# Fitting a nanobody to a DUF4326 domain

This site on a DUF4326 domain-containing protein from Actinomycetes mixes exposed hydrophobic side chains with charged groups, amides and open backbone. A binder has to cover the greasy patches without leaving the polar groups between them buried and unpaired.

Target sequence: MTLIRPRRITRQRTRGWRKPAAAVIVDRTSRWGNPFTVAAALAASEDQARALCREQYRRWITEAVPGQPDVLGSGRRTFDRRWVRAHLHELRGRVLCCPCPAGSPCHADVLGELADLCA

Starting nanobody: QVQLAESGGGLVQAGGSLRLSCAASGRTSGIYEMGWFRQAPGKERDFVAGILVGSGSTYYADSVKGRFTITRDNYKNTLYLQMDSLKPEDTAVYYCKGLAPDSETGFLYHVWGQGTLVTVSS

Co-folded model of the target and the binder:
Amino acid sequence: MTLIRPRRITRQRTRGWRKPAAAVIVDRTSRWGNPFTVAAALAASEDQARALCREQYRRWITEAVPGQPDVLGSGRRTFDRRWVRAHLHELRGRVLCCPCPAGSPCHADVLGELADLCA
Amino acid sequence: QVQLAESGGGLVQAGGSLRLSCAASGRTSGIYEMGWFRQAPGKERDFVAGILVGSGSTYYADSVKGRFTITRDNYKNTLYLQMDSLKPEDTAVYYCKGLAPDSETGFLYHVWGQGTLVTVSS
């Protein structure tokens, strides 16, 4: 039996914090980032906005809605769902690191779920 | 380009009902989210209700839950807000908003309508 460890950790900004060497950064500084931002979400609260962003990411990355673009831009970066799908196997078993608070909805949940389904 | 145009605002007595419409035109097939916001005099724009295009999932501000209903007609590309049990504090300019990708760059952008005034009298 392997030790139980979190699938996801919060990237801290506190002095001295370091990302575990085995963790993967999946925030918007990487190609794993979510183009749907909390600031752009049409929501009543921050937690609702995070849930909307996760759902939008899920539908986009899984191609649940026909005709959506493969490449979306947000902020200063573009994100390509084809690249993400081709590389999901690299996330299997890895801890995913993002700035979202622990317990809050995050697209990292989607990435982890999809990566664990890879053969 | 997506463009939004609201209609259906007006004067109504407290306890009454109104239905707002937001007609979307242009490249409407790319819209990801639509919603309603409102701005009372001297206040900031506040979220009222939203809908995820495709899934049809809806979300409401606490102040309107149970009284307002958001729906979308995909064939007409029209968003609706049914407002029941209206109160004087619902008086505001109501705005339609959408989230869509730029057709050339893929960058997500917001589009706003010009607003429609709802006045609820005592």

Both the structures and the changes in binding are computed, not measured. Numbering runs sequentially along each chain rather than by an antibody scheme.

Initially, the binder's CDR1 and framework gather around target L42, CDR2 lies against a helix, and CDR3 pairs its backbone with target G73.

## L to Y at position 99

Binder L99, in CDR3, only grazes target F36 and A40. Tyrosine here is a predicted setback, so the starting design remains the current lead. No reliable pose emerges, but the ring may be too large for this space.

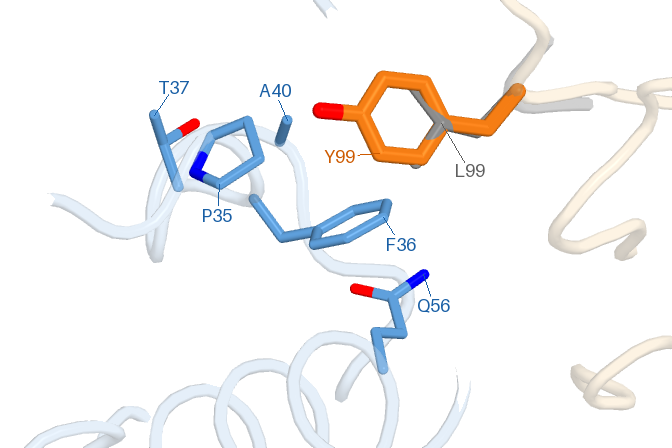
L to Y at position 99 near target F36, A40 and Q56, with the old side chain gray, the new one orange and target residues blue. Dashes in these pictures mark polar contacts in a single prediction; a bond that most other predictions lack is treated as absent in the text.

## E to N at position 33, G to L at 106, H to L at 110

In CDR1, E33 packs against target L42 and hydrogen-bonds to its backbone and to Q56. In CDR3, G106 pairs with target G73, while H110 touches target A40 and bonds to its backbone. Carrying these edits, the binder is predicted to bind far better and becomes the current lead.

L106 keeps the backbone pairing and adds target P69 and V71. N33 and L110 retain their packing but lose their hydrogen bonds, and binder Y32 loses its backbone bond to target Q56. Extra hydrophobic burial and removal of a partly buried charge plausibly outweigh those losses, though no single edit can take the credit.

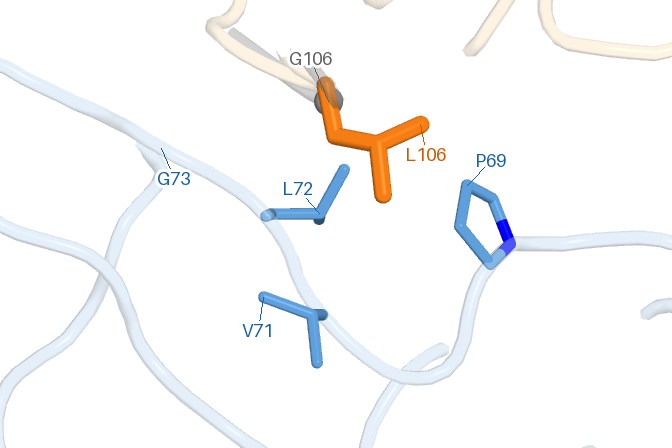
G to L at position 106, with target P69, V71, L72 and G73.

## Y to F at position 59

Y59, in CDR2, rests on target Q48 and L52. The computed effect of removing its hydroxyl is negative, and tyrosine stays. Phenylalanine touches the same residues, so the contacts do not explain the loss.

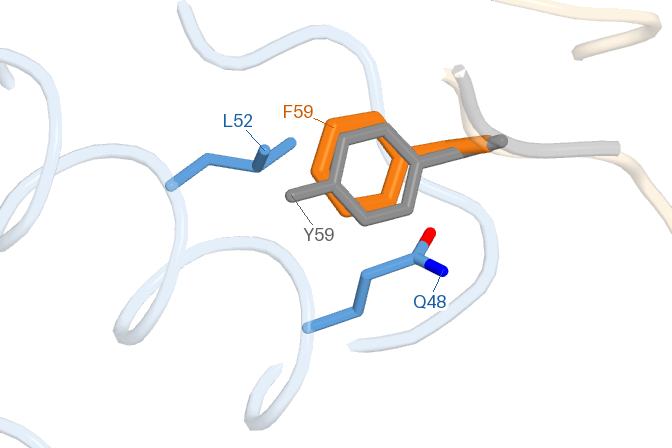
Y to F at position 59, with target Q48 and L52.

## Y to E at position 32, K to M at 97, L to W at 108

Y32, in CDR1, lies against target F36, Q68 and L72. In CDR3, K97 meets target L42, and L108 covers target P35, F36 and L72 while pairing with G73. These edits are expected to weaken binding greatly and are dropped. The binder cannot be placed with confidence; a carboxylate beside hydrophobic residues or an oversized indole could be responsible.

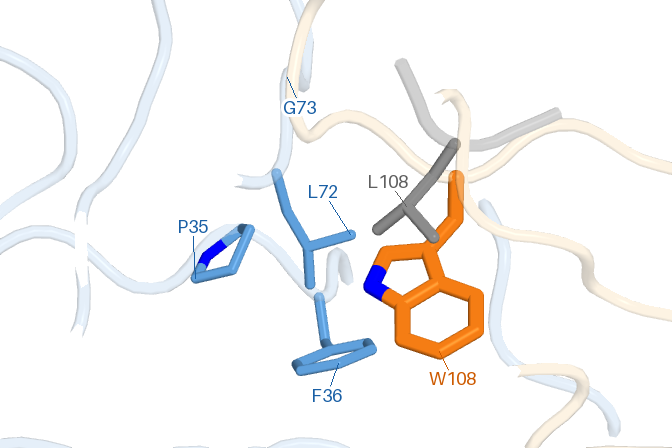
L to W at position 108, laid onto the earlier pose beside target P35, F36, L72 and G73.

## N to M at position 33, L to P at 106, L to H at 110

Binder N33 touches target L42, L106 holds target P69, V71 and G73, and L110 covers target A40. The variant is predicted to associate far less readily than the current lead and is set aside. Its pose is uncertain. Proline lacks an amide hydrogen and could disrupt the backbone pairing, although the other edits may contribute.

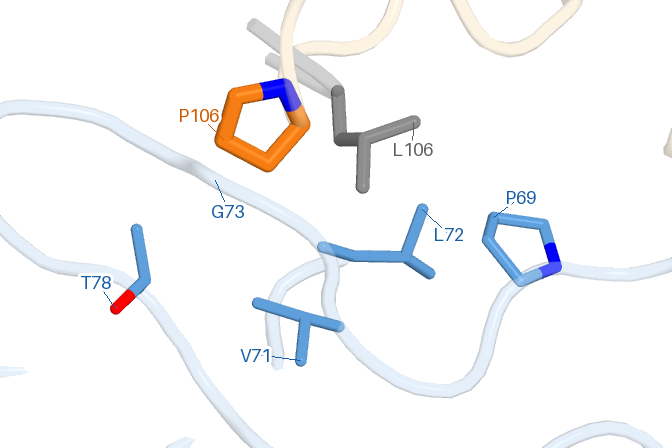
L to P at position 106, with target P69, V71 and G73.

## Y to R at position 32

The ring of binder Y32 contacts target F36, Q68 and L72. Arginine is a large predicted setback and is not kept. No convincing pose remains, which suggests that a flexible cation cannot replace an aromatic ring on this partly hydrophobic patch.

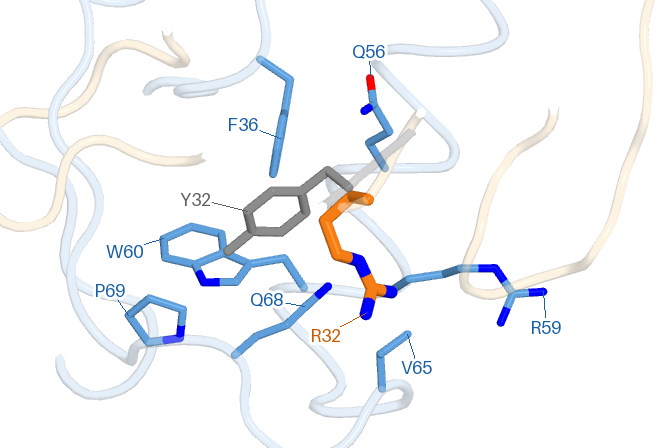
Y to R at position 32, laid onto the earlier pose near target F36, R59 and Q68.

## G to S at position 54

G54, in CDR2, just brushes target V65. With serine, the binder is modelled as binding better and becomes the current lead. S54 packs against target R59 and hydrogen-bonds to it through both backbone and side chain, while binder F107 gains target R77. The small hydroxyl probably helps by giving R59 a partner without crowding it.

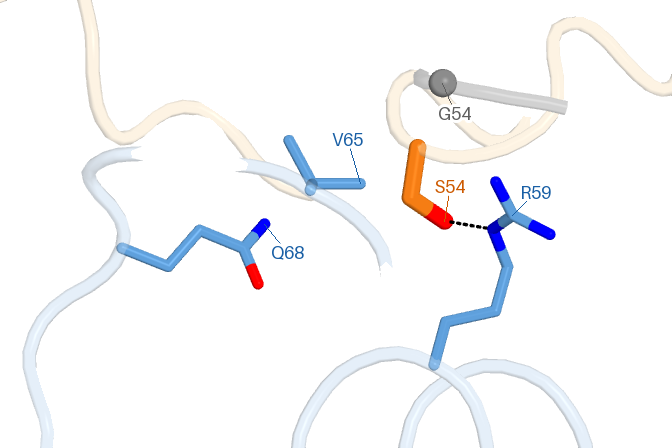
G to S at position 54, with target R59, V65 and Q68.

## N to W at position 33

Binder N33 sits against target L42. The predicted effect of tryptophan is strongly negative, so asparagine stays. There is no dependable pose to inspect, but an indole may be too bulky where so many binder residues converge.

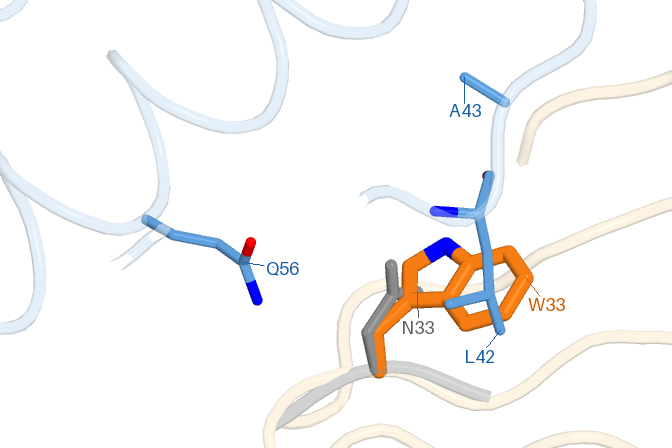
N to W at position 33, laid onto the earlier pose beside target L42, A43 and Q56.

## Y to H at position 32, S to W at 54, S to Q at 55

Binder Y32 covers the target F36 patch, and both CDR2 serines touch target R59. Together the edits are expected to weaken binding sharply, and none is kept. The complex is poorly defined. Tryptophan removes the hydroxyl that bonds to R59 and histidine offers a smaller, more polar ring, so either could matter.

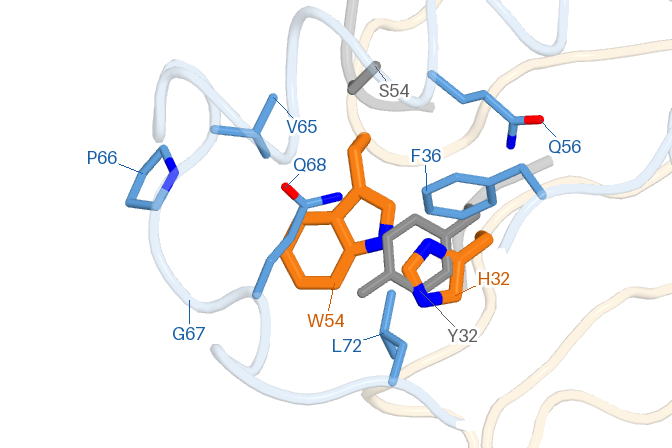
Y to H at position 32 and S to W at 54, with target F36, V65, Q68 and L72.

## G to P at position 35, S to D at 55, Y to L at 59

G35, in CDR1, skims target L42, and S55 touches target R59. Binder Y59 now packs against target L42, Q48 and L52 and bonds to the L42 backbone. This variant is computed to associate far less readily and is discarded. Without a trustworthy pose, I can only suggest that proline distorts the binder's strand or that leucine forfeits the tyrosine's reach and hydrogen bond.

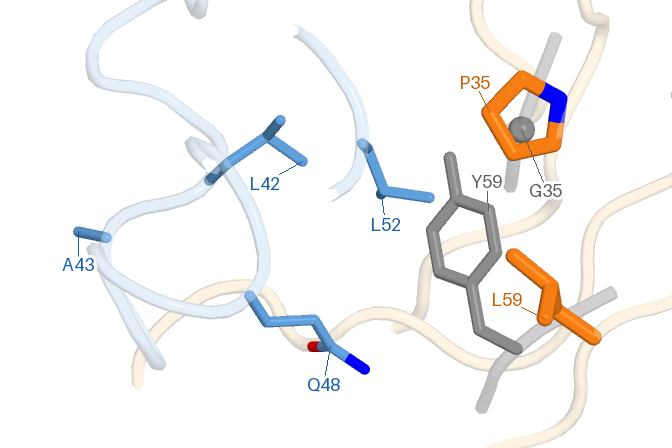
Y to L at position 59 and G to P at 35, with target L42, Q48 and L52.

## L to V at position 52

Binder L52, in CDR2, lies along the target helix at L52, E55 and Q56. Valine is a predicted setback, and leucine stays. The shorter side chain scarcely reaches target L52, and binder Y59 loses its bond to target L42. Length appears to matter here.

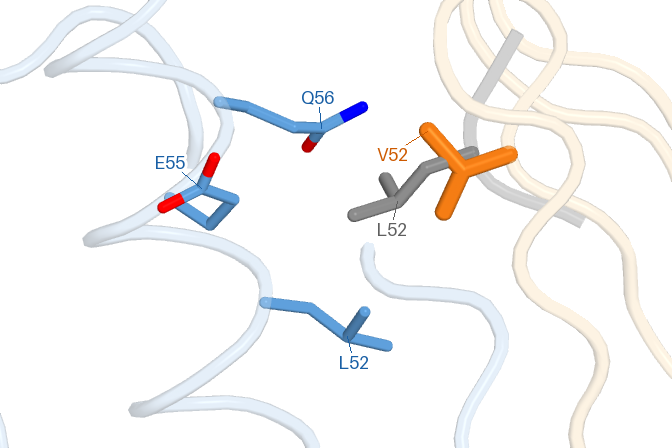
L to V at position 52, with target L52, E55 and Q56.

## L to I at position 52, S to L at 54, L to P at 108

Binder L52 and S54 hold the target helix, while L108 meets target P35, F36, L72 and G73. Carrying these edits, the binder is predicted to bind far worse, so the current lead stands. No pose is secure. Losing the serine hydroxyl and the amide hydrogen at 108 could undo hydrogen bonds in both loops.

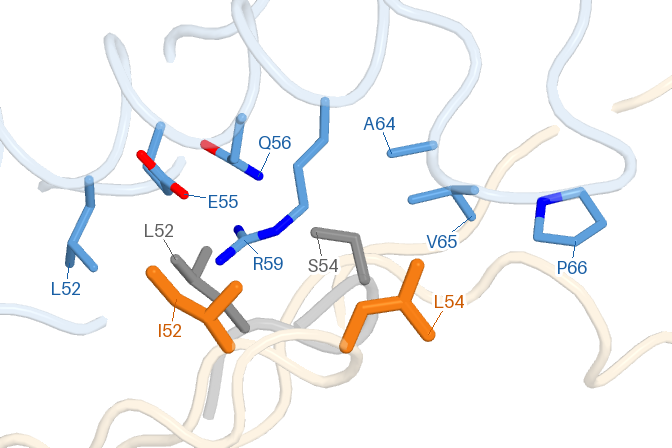
L to I at position 52 and S to L at 54, with target L52, E55, Q56 and R59.

## G to N at position 98

G98, in CDR3, makes glancing contact with target L42. The modelled effect of asparagine is strongly negative, and glycine is retained. The contact remains marginal and does not explain this; perhaps the loop's base needs glycine's size or backbone freedom.

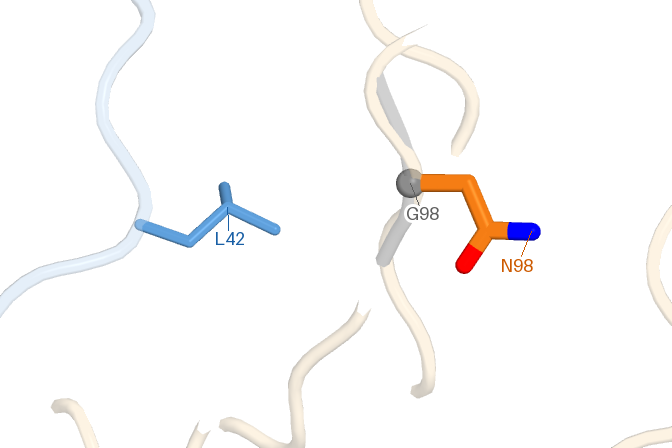
G to N at position 98, with target L42.

## P to V at position 101

P101, in CDR3, hardly reaches target L72. Valine is expected to strengthen binding, and this variant becomes the current lead. V101 packs against L72 and binder S54 gains target V65, although Y32 releases target L72 and F107 releases target R77. Closer hydrophobic contact or a less constrained loop may account for the gain.

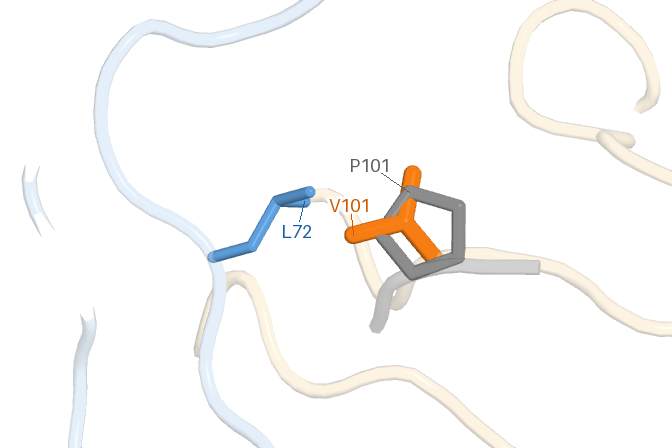
P to V at position 101, with target L72.

## N to W at position 33, with V101 present

Binder N33 still rests on target L42. The tryptophan variant is predicted to associate far less readily and is dropped. W33 reaches target L52 as well as L42, but binder Y59 loses its bond to target L42 and L110 leaves target A40. The ring seems to gain contact by displacing its neighbours.

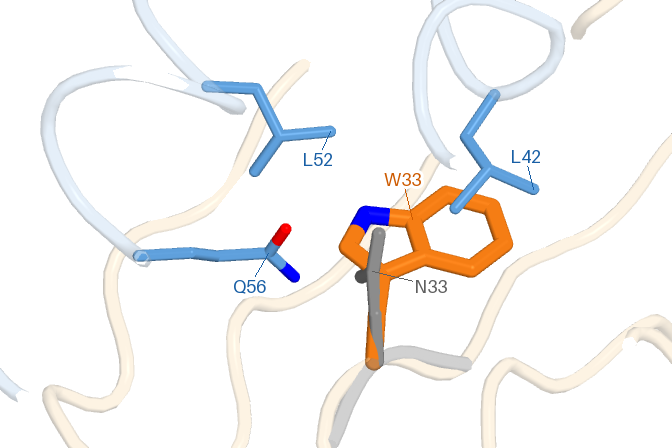
N to W at position 33, with target L42, L52 and Q56.

## K to P at position 97, L to F at 99, L to P at 108

Binder K97 touches target L42, L99 grazes target F36, A40, L42 and Q56, and L108 covers target P35 and F36 while pairing with G73. These edits are a large predicted setback and are not kept. The pose is unresolved; the prolines may deform CDR3, and phenylalanine may crowd position 99.

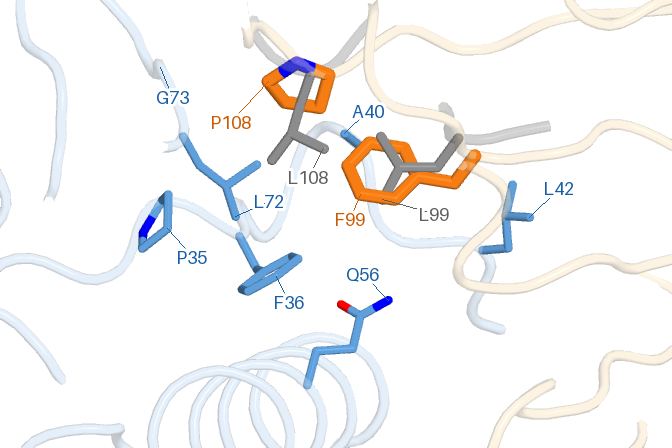
L to F at position 99 and L to P at 108, with target P35, F36, A40 and G73.

## What this target wants

The best design carries N33, S54, V101, L106 and L110. It has a confidently modelled interface and is predicted to bind far better than the start.

Final nanobody: QVQLAESGGGLVQAGGSLRLSCAASGRTSGIYNMGWFRQAPGKERDFVAGILVSSGSTYYADSVKGRFTITRDNYKNTLYLQMDSLKPEDTAVYYCKGLAVDSETLFLYLVWGQGTLVTVSS

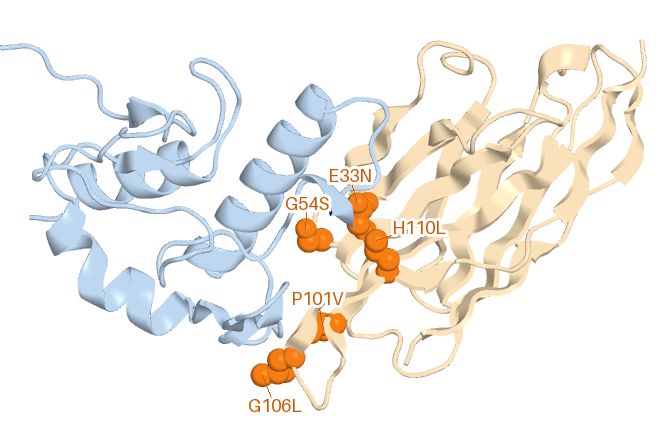
The final complex, with the target pale blue, the binder pale orange and side chains that differ from the start as orange spheres.

The predictions favor a close-fitting collar around target L42, built from binder F37, F47, K97 and a compact, neutral residue at 33, with tyrosine at 59 bonding to the target backbone. Along the helix, they favor leucine at binder 52 and a small hydrogen-bonding residue at 54 facing target R59. Tyrosine at 32 suits target F36 and Q68.

In CDR3, they favor aliphatic side chains: 101 on target L72, 106 on P69 and V71, 108 on P35 and F36, and 110 on A40. The backbones of 106 and 108 pair with target G73, while binder F107 lies over target G73, S74 and T78. The gains at 33, 106 and 110 are supported only as a set.

The predictions argue against bulky rings at 33 or 99, charge at 32, shortening 52 and enlarging G98. Proline at 35, 97, 106 or 108 also looks risky, though each appears only alongside other edits.